# Editing a minibinder against a DUF2007 domain-containing protein

The target was a DUF2007 domain-containing protein from Cyanobacteriota.

Target sequence: MSERVYYNPRMPLAVYRELAAHLQLLDGVSVRLLPQTCSHFDYGLSQIAGIAVAVPPTLDRDAQARCEEILEHYGLQHGGWQC

Starting binder sequence: SLEEELREAFEKKDYKAIEKGVKRLEELAKKSREEALRAAVSFLFFALIVYASSKKDREEVADILKKVLEILEKNFPNDPKTIAFKEVLEEILQ

Modelled complex:
Amino acid sequence: MSERVYYNPRMPLAVYRELAAHLQLLDGVSVRLLPQTCSHFDYGLSQIAGIAVAVPPTLDRDAQARCEEILEHYGLQHGGWQC
Amino acid sequence: SLEEELREAFEKKDYKAIEKGVKRLEELAKKSREEALRAAVSFLFFALIVYASSKKDREEVADILKKVLEILEKNFPNDPKTIAFKEVLEEILQ
């Protein structure tokens, strides 16, 4: 199981929930939403800072590519992923 | 492959080809759960791209996804992927 973390501190909670549900359509993929830890300076910050995506070693190549495509789509719609 | 046919059909907004794909999905659901669910994930992803990029196509794309959900609910009603598909669709359509 490998885990990668994707950050976008401005992507709305509702969008993170949609992304999480979409990714979990892939067999064995699990996700964890990372709460925002500092919001008192920038009112544009979301309650969620990022998403951790754990991909099982048994996920086939096509599903891995789809996982990457899904993440890319949501990132592009909301200003891109950081780090 | 069905994946490539669907990608091309959604890129061209060829709704006749997309509807043929829905019928193929329904046939697949009777034969292979794994292939049917894989196809449904492809439908969702390609449809989402069109939904985000074309306001005029949103209603028709939403109707396609509702048909896919109906197929999943009929054939795999308790499957976690059917439930997840429904959640994504509900979030898109709110």

Every structure here, and every gain, loss or neutral effect, was computed rather than measured.

## Round 1: R38K/Y51M

The R38K/Y51M variant's interaction was predicted to gain strength over the starting design. On binder helix 3, Arg38 had formed a salt bridge with target Asp60, whereas lysine only grazed target Asp62. Neither tyrosine nor methionine at binder position 51 kept a steady contact, though binder Phe85 newly met target Leu25. Neither edit could be credited alone, and both entered the parent sequence.

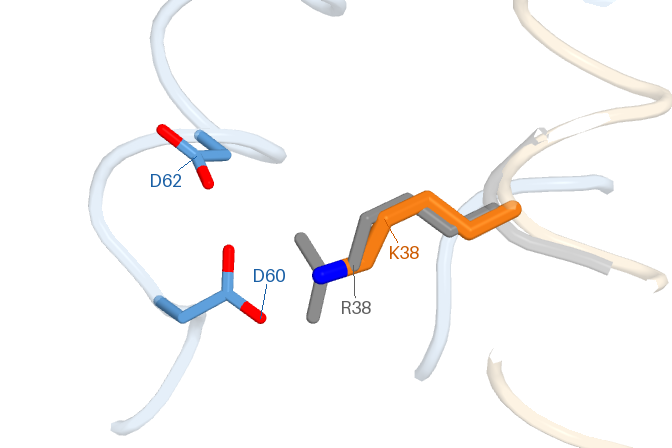
R38K beside target Asp60 and Asp62, with the old side chain gray, the new one orange and target residues blue. Dashes in these pictures mark polar contacts in a single prediction; the discussion ignores those that don't recur across predictions.

## Round 2: F45Y/A84I

With F45Y/A84I, the binder was predicted to hold the target about as firmly as the parent sequence did. Binder Tyr45 kept phenylalanine's packing against target Arg66, Glu69 and Ile70 but lost His22. On binder helix 5, Ile84 reached target Ala21 as well as Leu25, which alanine already touched. The edits may have been neutral or may have cancelled out; neither was kept.

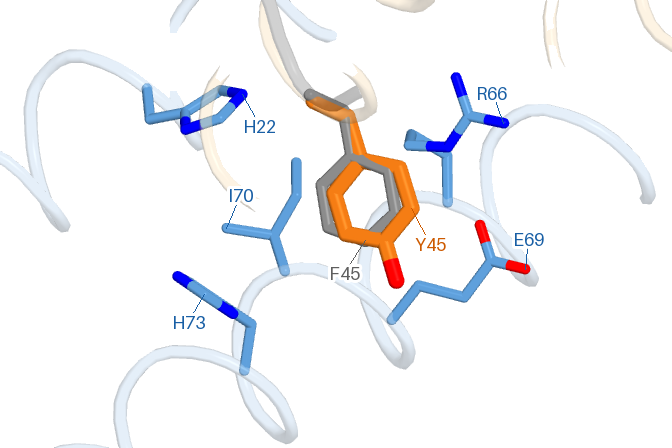
F45Y among target His22, Arg66, Glu69, Ile70 and His73.

## Round 3: K81G

K81G made for a worse predicted binder and was dropped. Binder Lys81 had lain against target Leu25, hydrogen-bonded to its backbone and formed a salt bridge with target Asp27. Glycine, lacking a side chain, scarcely reached Leu25. New contacts elsewhere, including a bridge from binder Arg33 to Asp27, apparently did not compensate.

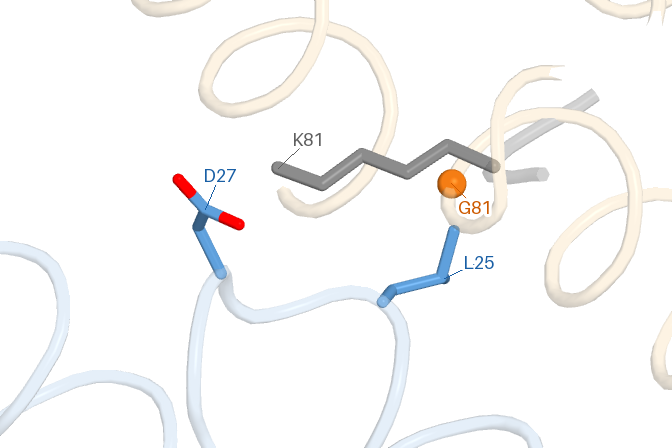
K81G beside target Leu25 and Asp27.

## Round 4: K38Y

The K38Y variant's modelled interaction lost strength against the parent sequence, so lysine stayed. Binder Lys38 had only brushed target Asp62, and tyrosine added equally faint contacts with target Leu26, Ala63 and Arg66. The ring probably gained too little packing to repay losing a positive charge near an acidic patch.

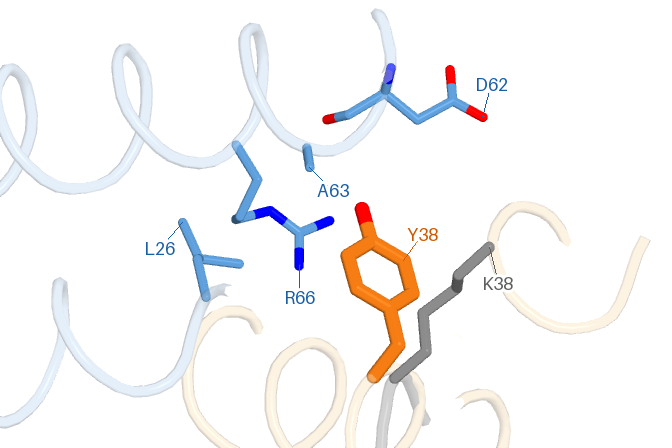
K38Y with target Leu26, Asp62, Ala63 and Arg66.

## Round 5: K81L

With K81L, the binder was expected to hold the target far less firmly, and the edit was discarded. The variant could not be placed reliably, leaving its contacts unknown. Leucine can mimic the hydrocarbon stem of binder Lys81 but cannot bond to target Asp27 or the Leu25 backbone, suggesting that the charged tip mattered.

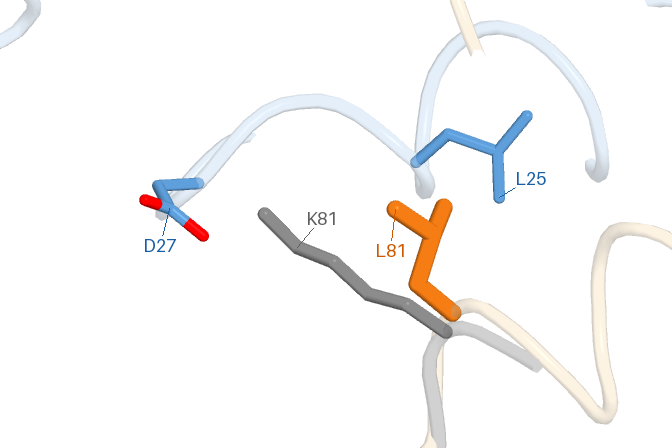
K81L laid onto the earlier design's pose, beside target Leu25 and Asp27.

## Round 6: K81Q/V88F

K81Q/V88F made for a far worse predicted binder, with no dependable bound arrangement, and was rejected. Glutamine removed the charge that paired with target Asp27, while phenylalanine may have crowded target Ala21 and His22, where binder Val88 had rested. Either edit, or both, could have been responsible.

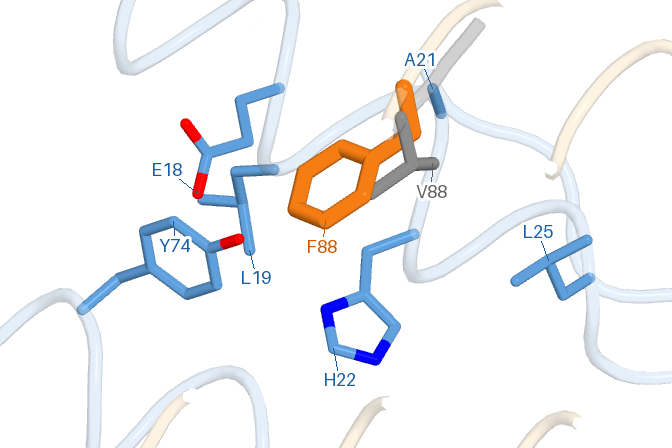
V88F laid onto the earlier design's pose, with target residues including Ala21, His22 and Leu25.

## Round 7: F45H

The F45H variant's computed interaction lost much of the parent sequence's strength, so phenylalanine remained. Binder His45 still met target Arg66, Glu69 and Ile70, and even hydrogen-bonded to Glu69, but lost His22. Binder Leu48 and Phe85 also parted from target Tyr74 and Leu25, respectively. A hydrogen bond seemed poor compensation for a larger, more hydrophobic ring.

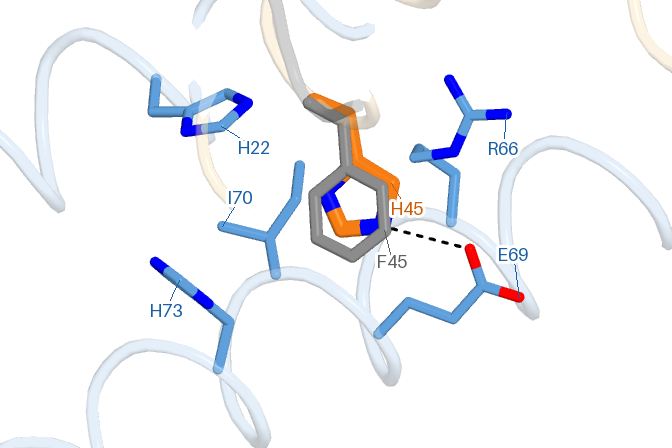
F45H among target His22, Arg66, Glu69, Ile70 and His73.

## Round 8: E91K

With E91K, the binder was predicted to hold the target more firmly. On binder helix 5, Glu91 had leaned on target Glu18, whereas lysine lay across target Arg17, Glu18 and Ala21. Broader packing and removal of a negative charge beside Glu18 were both plausible reasons, although no salt bridge appeared. The edit joined the parent sequence.

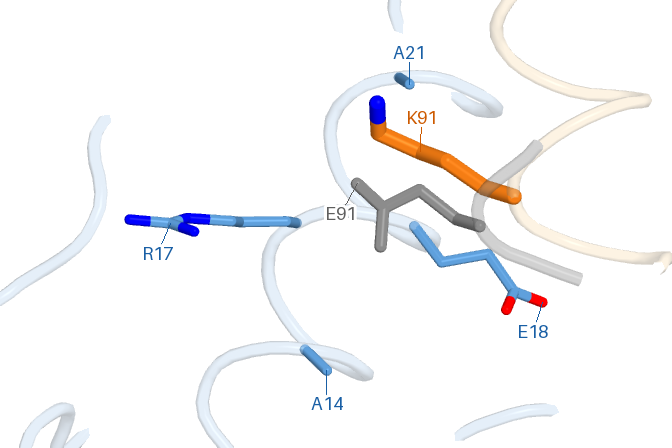
E91K beside target Ala14, Arg17, Glu18 and Ala21.

## Round 9: S42I/I49F

S42I/I49F made for a worse binder in the prediction and was not retained. On binder helix 3, Ile42 gave up serine's hydrogen bond to target Arg66. Binder Ile49 had touched only target His73; phenylalanine added His22, Glu69, Ile70 and a backbone hydrogen bond to His73. The binder also shifted, separating its Val41 from target Leu25 and moving its Leu44 from target His22 to Leu25. The lost bond or the shift may have outweighed the added packing.

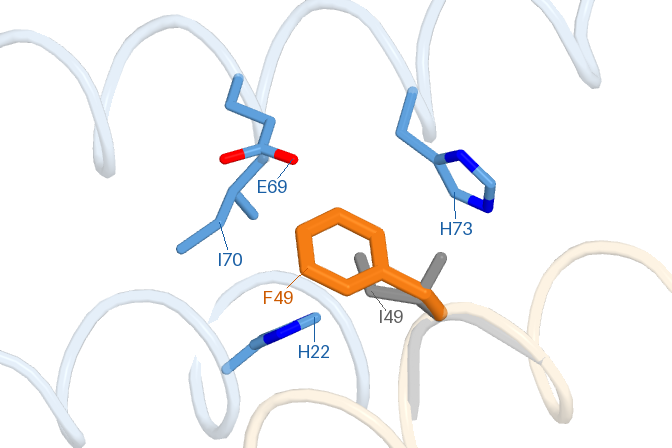
I49F with target His22, Glu69, Ile70 and His73, the old binder laid onto the new pose.

## Round 10: S42R

The S42R variant's interaction was predicted to fall far below the parent sequence's in strength, so serine stayed. Binder Arg42 replaced the hydrogen bond to target Arg66 with a like charge close by, and binder Leu48 lost target Tyr74. Repulsion and added bulk were the likely causes.

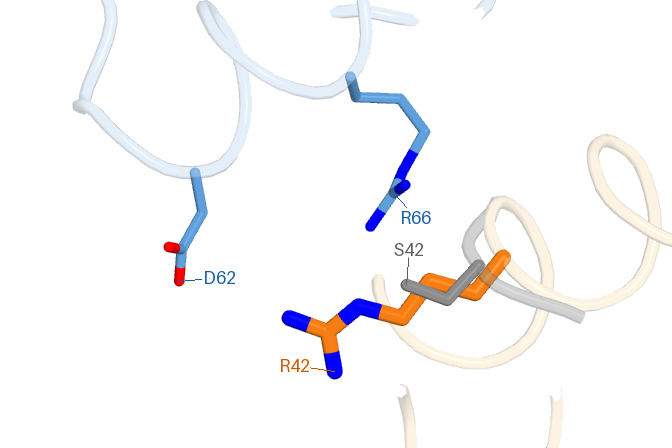
S42R beside target Asp62 and Arg66.

## Round 11: V41D

With V41D, the modelled binder held the target far less firmly, and the edit was dropped. Val41, on binder helix 3, had nestled against target Leu25. No trustworthy complex emerged for aspartate, plausibly because burying a charge against leucine is costly.

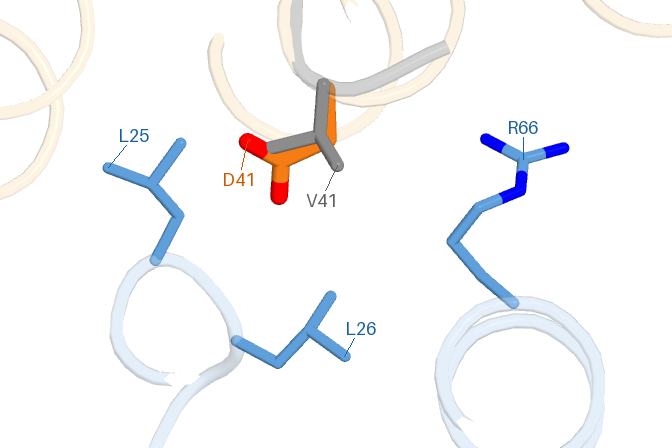
V41D laid onto the earlier design's pose, near target Leu25, Leu26 and Arg66.

## Round 12: R7I/F85L

R7I/F85L made for a far worse predicted binder, of uncertain placement, and was discarded. Arg7, on binder helix 1, had formed a salt bridge with target Glu69 despite lying near target Arg66, and isoleucine could not do so. Leucine shrank the binder side chain that had met target Leu25. The two effects could not be separated.

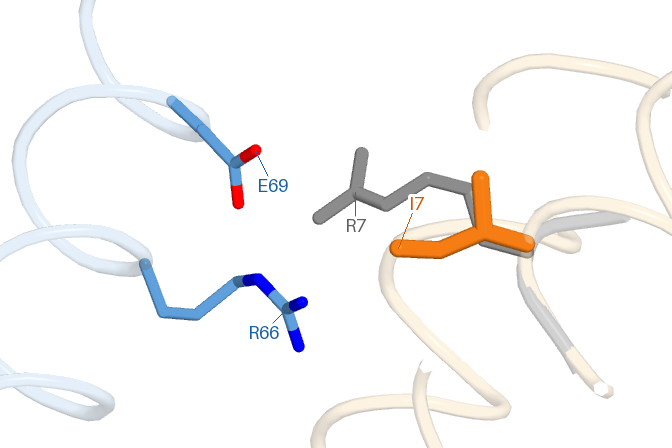
R7I laid onto the earlier design's pose, beside target Arg66 and Glu69.

## Round 13: L44Q

The L44Q variant's computed interaction weakened greatly against the parent sequence, so leucine was retained. Leu44, on binder helix 3, had pressed against target His22, while the variant had no reliable docking. Glutamine's polar amide may have disturbed that packing or the binder's own fold.

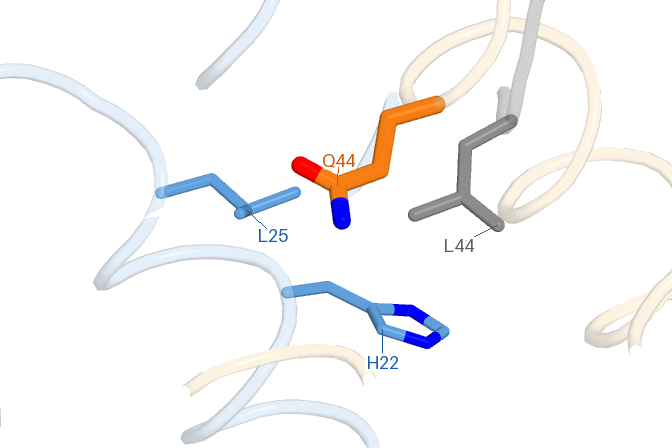
L44Q near target His22 and Leu25.

## Round 14: K38E

With K38E, the binder was expected to grip the target far less firmly, and the edit was rejected. In the current parent sequence, binder Lys38 formed a salt bridge with target Asp60; glutamate put a negative charge there instead. Together with K38Y, this suggested a preference for positive charge.

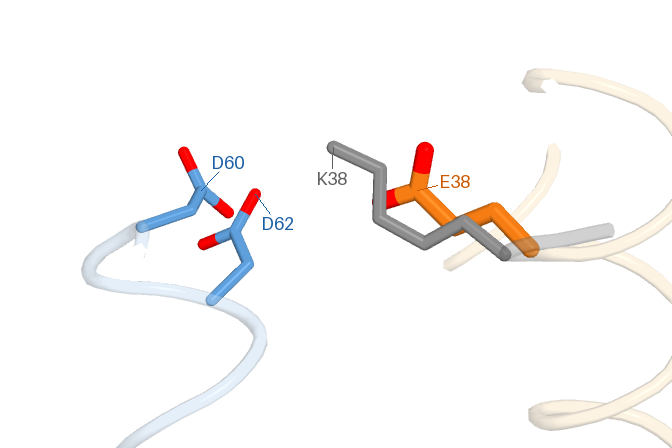
K38E beside target Asp60 and Asp62.

## Round 15: F45L

F45L made for a worse predicted binder and was set aside. Binder Leu45 kept contact with target Arg66, Glu69 and Ile70 and added His73. However, binder Lys81 lost its hydrogen bond to target Leu25, and binder Val88 left target His22 and Leu25. The aromatic ring may have helped seat the wider interface.

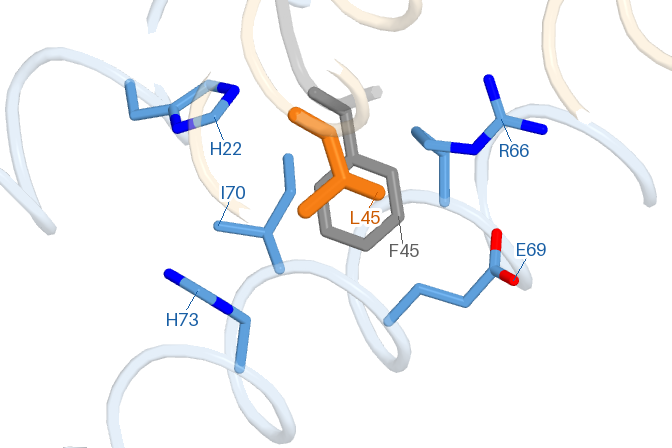
F45L among target His22, Arg66, Glu69, Ile70 and His73.

## Round 16: F46L/K91L

The F46L/K91L variant's modelled interaction kept roughly the strength of the parent sequence, which stayed unchanged. Binder position 46 lost a glancing contact with target Arg66, and binder Leu91 retained target Glu18 but not Arg17 or Ala21. This hinted that removing glutamate had mattered more than adding lysine in round 8, although F46L clouded the comparison.

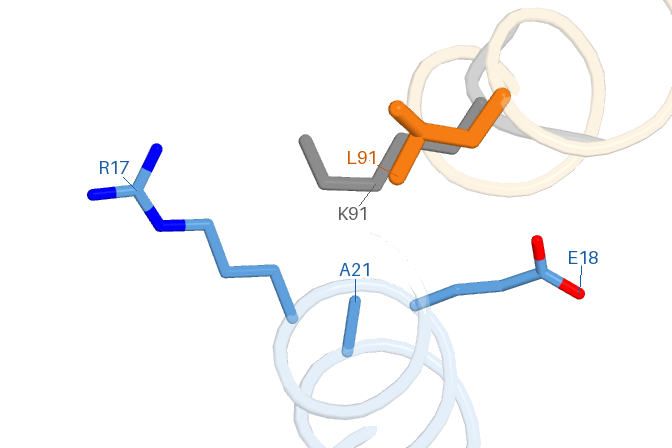
K91L beside target Arg17, Glu18 and Ala21.

## Round 17: F85W

With F85W, the binder was predicted to hold the target more firmly, and the edit was kept. Trp85, on binder helix 5, rested on target Leu25 as phenylalanine had, while binder Leu44 and Ile49 lost target His22 and His73, respectively. The larger ring may have covered Leu25 better, but the contacts alone did not explain the gain.

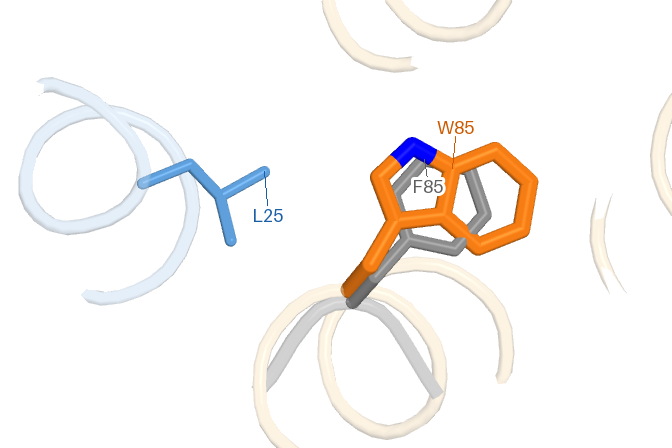
F85W beside target Leu25.

## What the target wanted from a binder

The best design carried R38K/Y51M/F85W/E91K and was predicted to bind far better than the start, with a confidently modelled interface.

Final sequence: SLEEELREAFEKKDYKAIEKGVKRLEELAKKSREEALKAAVSFLFFALIVMASSKKDREEVADILKKVLEILEKNFPNDPKTIAWKEVLEKILQ

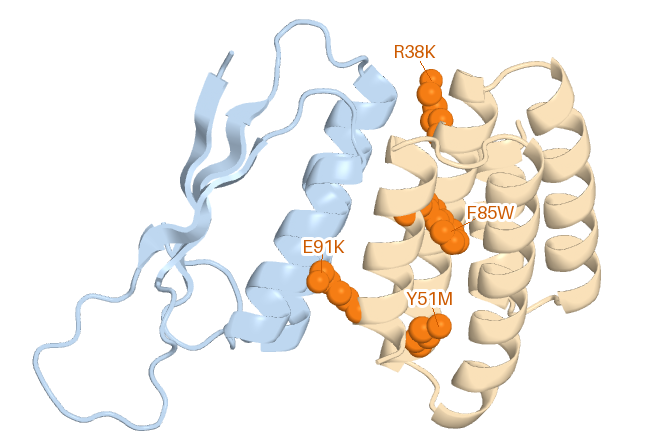
The final complex, with the target pale blue, the binder pale orange and side chains that differ from the start as orange spheres.

The predictions favored a hydrophobic center on binder helices 3 and 5. Binder Val41, Trp85 and Val88 gathered around target Leu25, and binder Leu48 met target His73 and Tyr74. Binder Phe45 spanned target His22, Arg66, Glu69, Ile70 and His73, a site that seemed to suit a six-membered aromatic ring.

Around that center, they favored complementary polar groups: binder Lys81 for target Asp27 and the Leu25 backbone, binder Lys38 for target Asp60, and the binder's small Ser42 for target Arg66. Binder Glu3 and Arg7 retained salt bridges to target Arg66 and Glu69, though neither was tested alone. Near target Glu18, a non-acidic side chain appeared preferable at binder position 91.

The predictions disfavored replacing binder Lys81, placing glutamate or tyrosine at 38, arginine at 42, or histidine or leucine at 45, and putting a charged or polar group in place of Val41 or Leu44.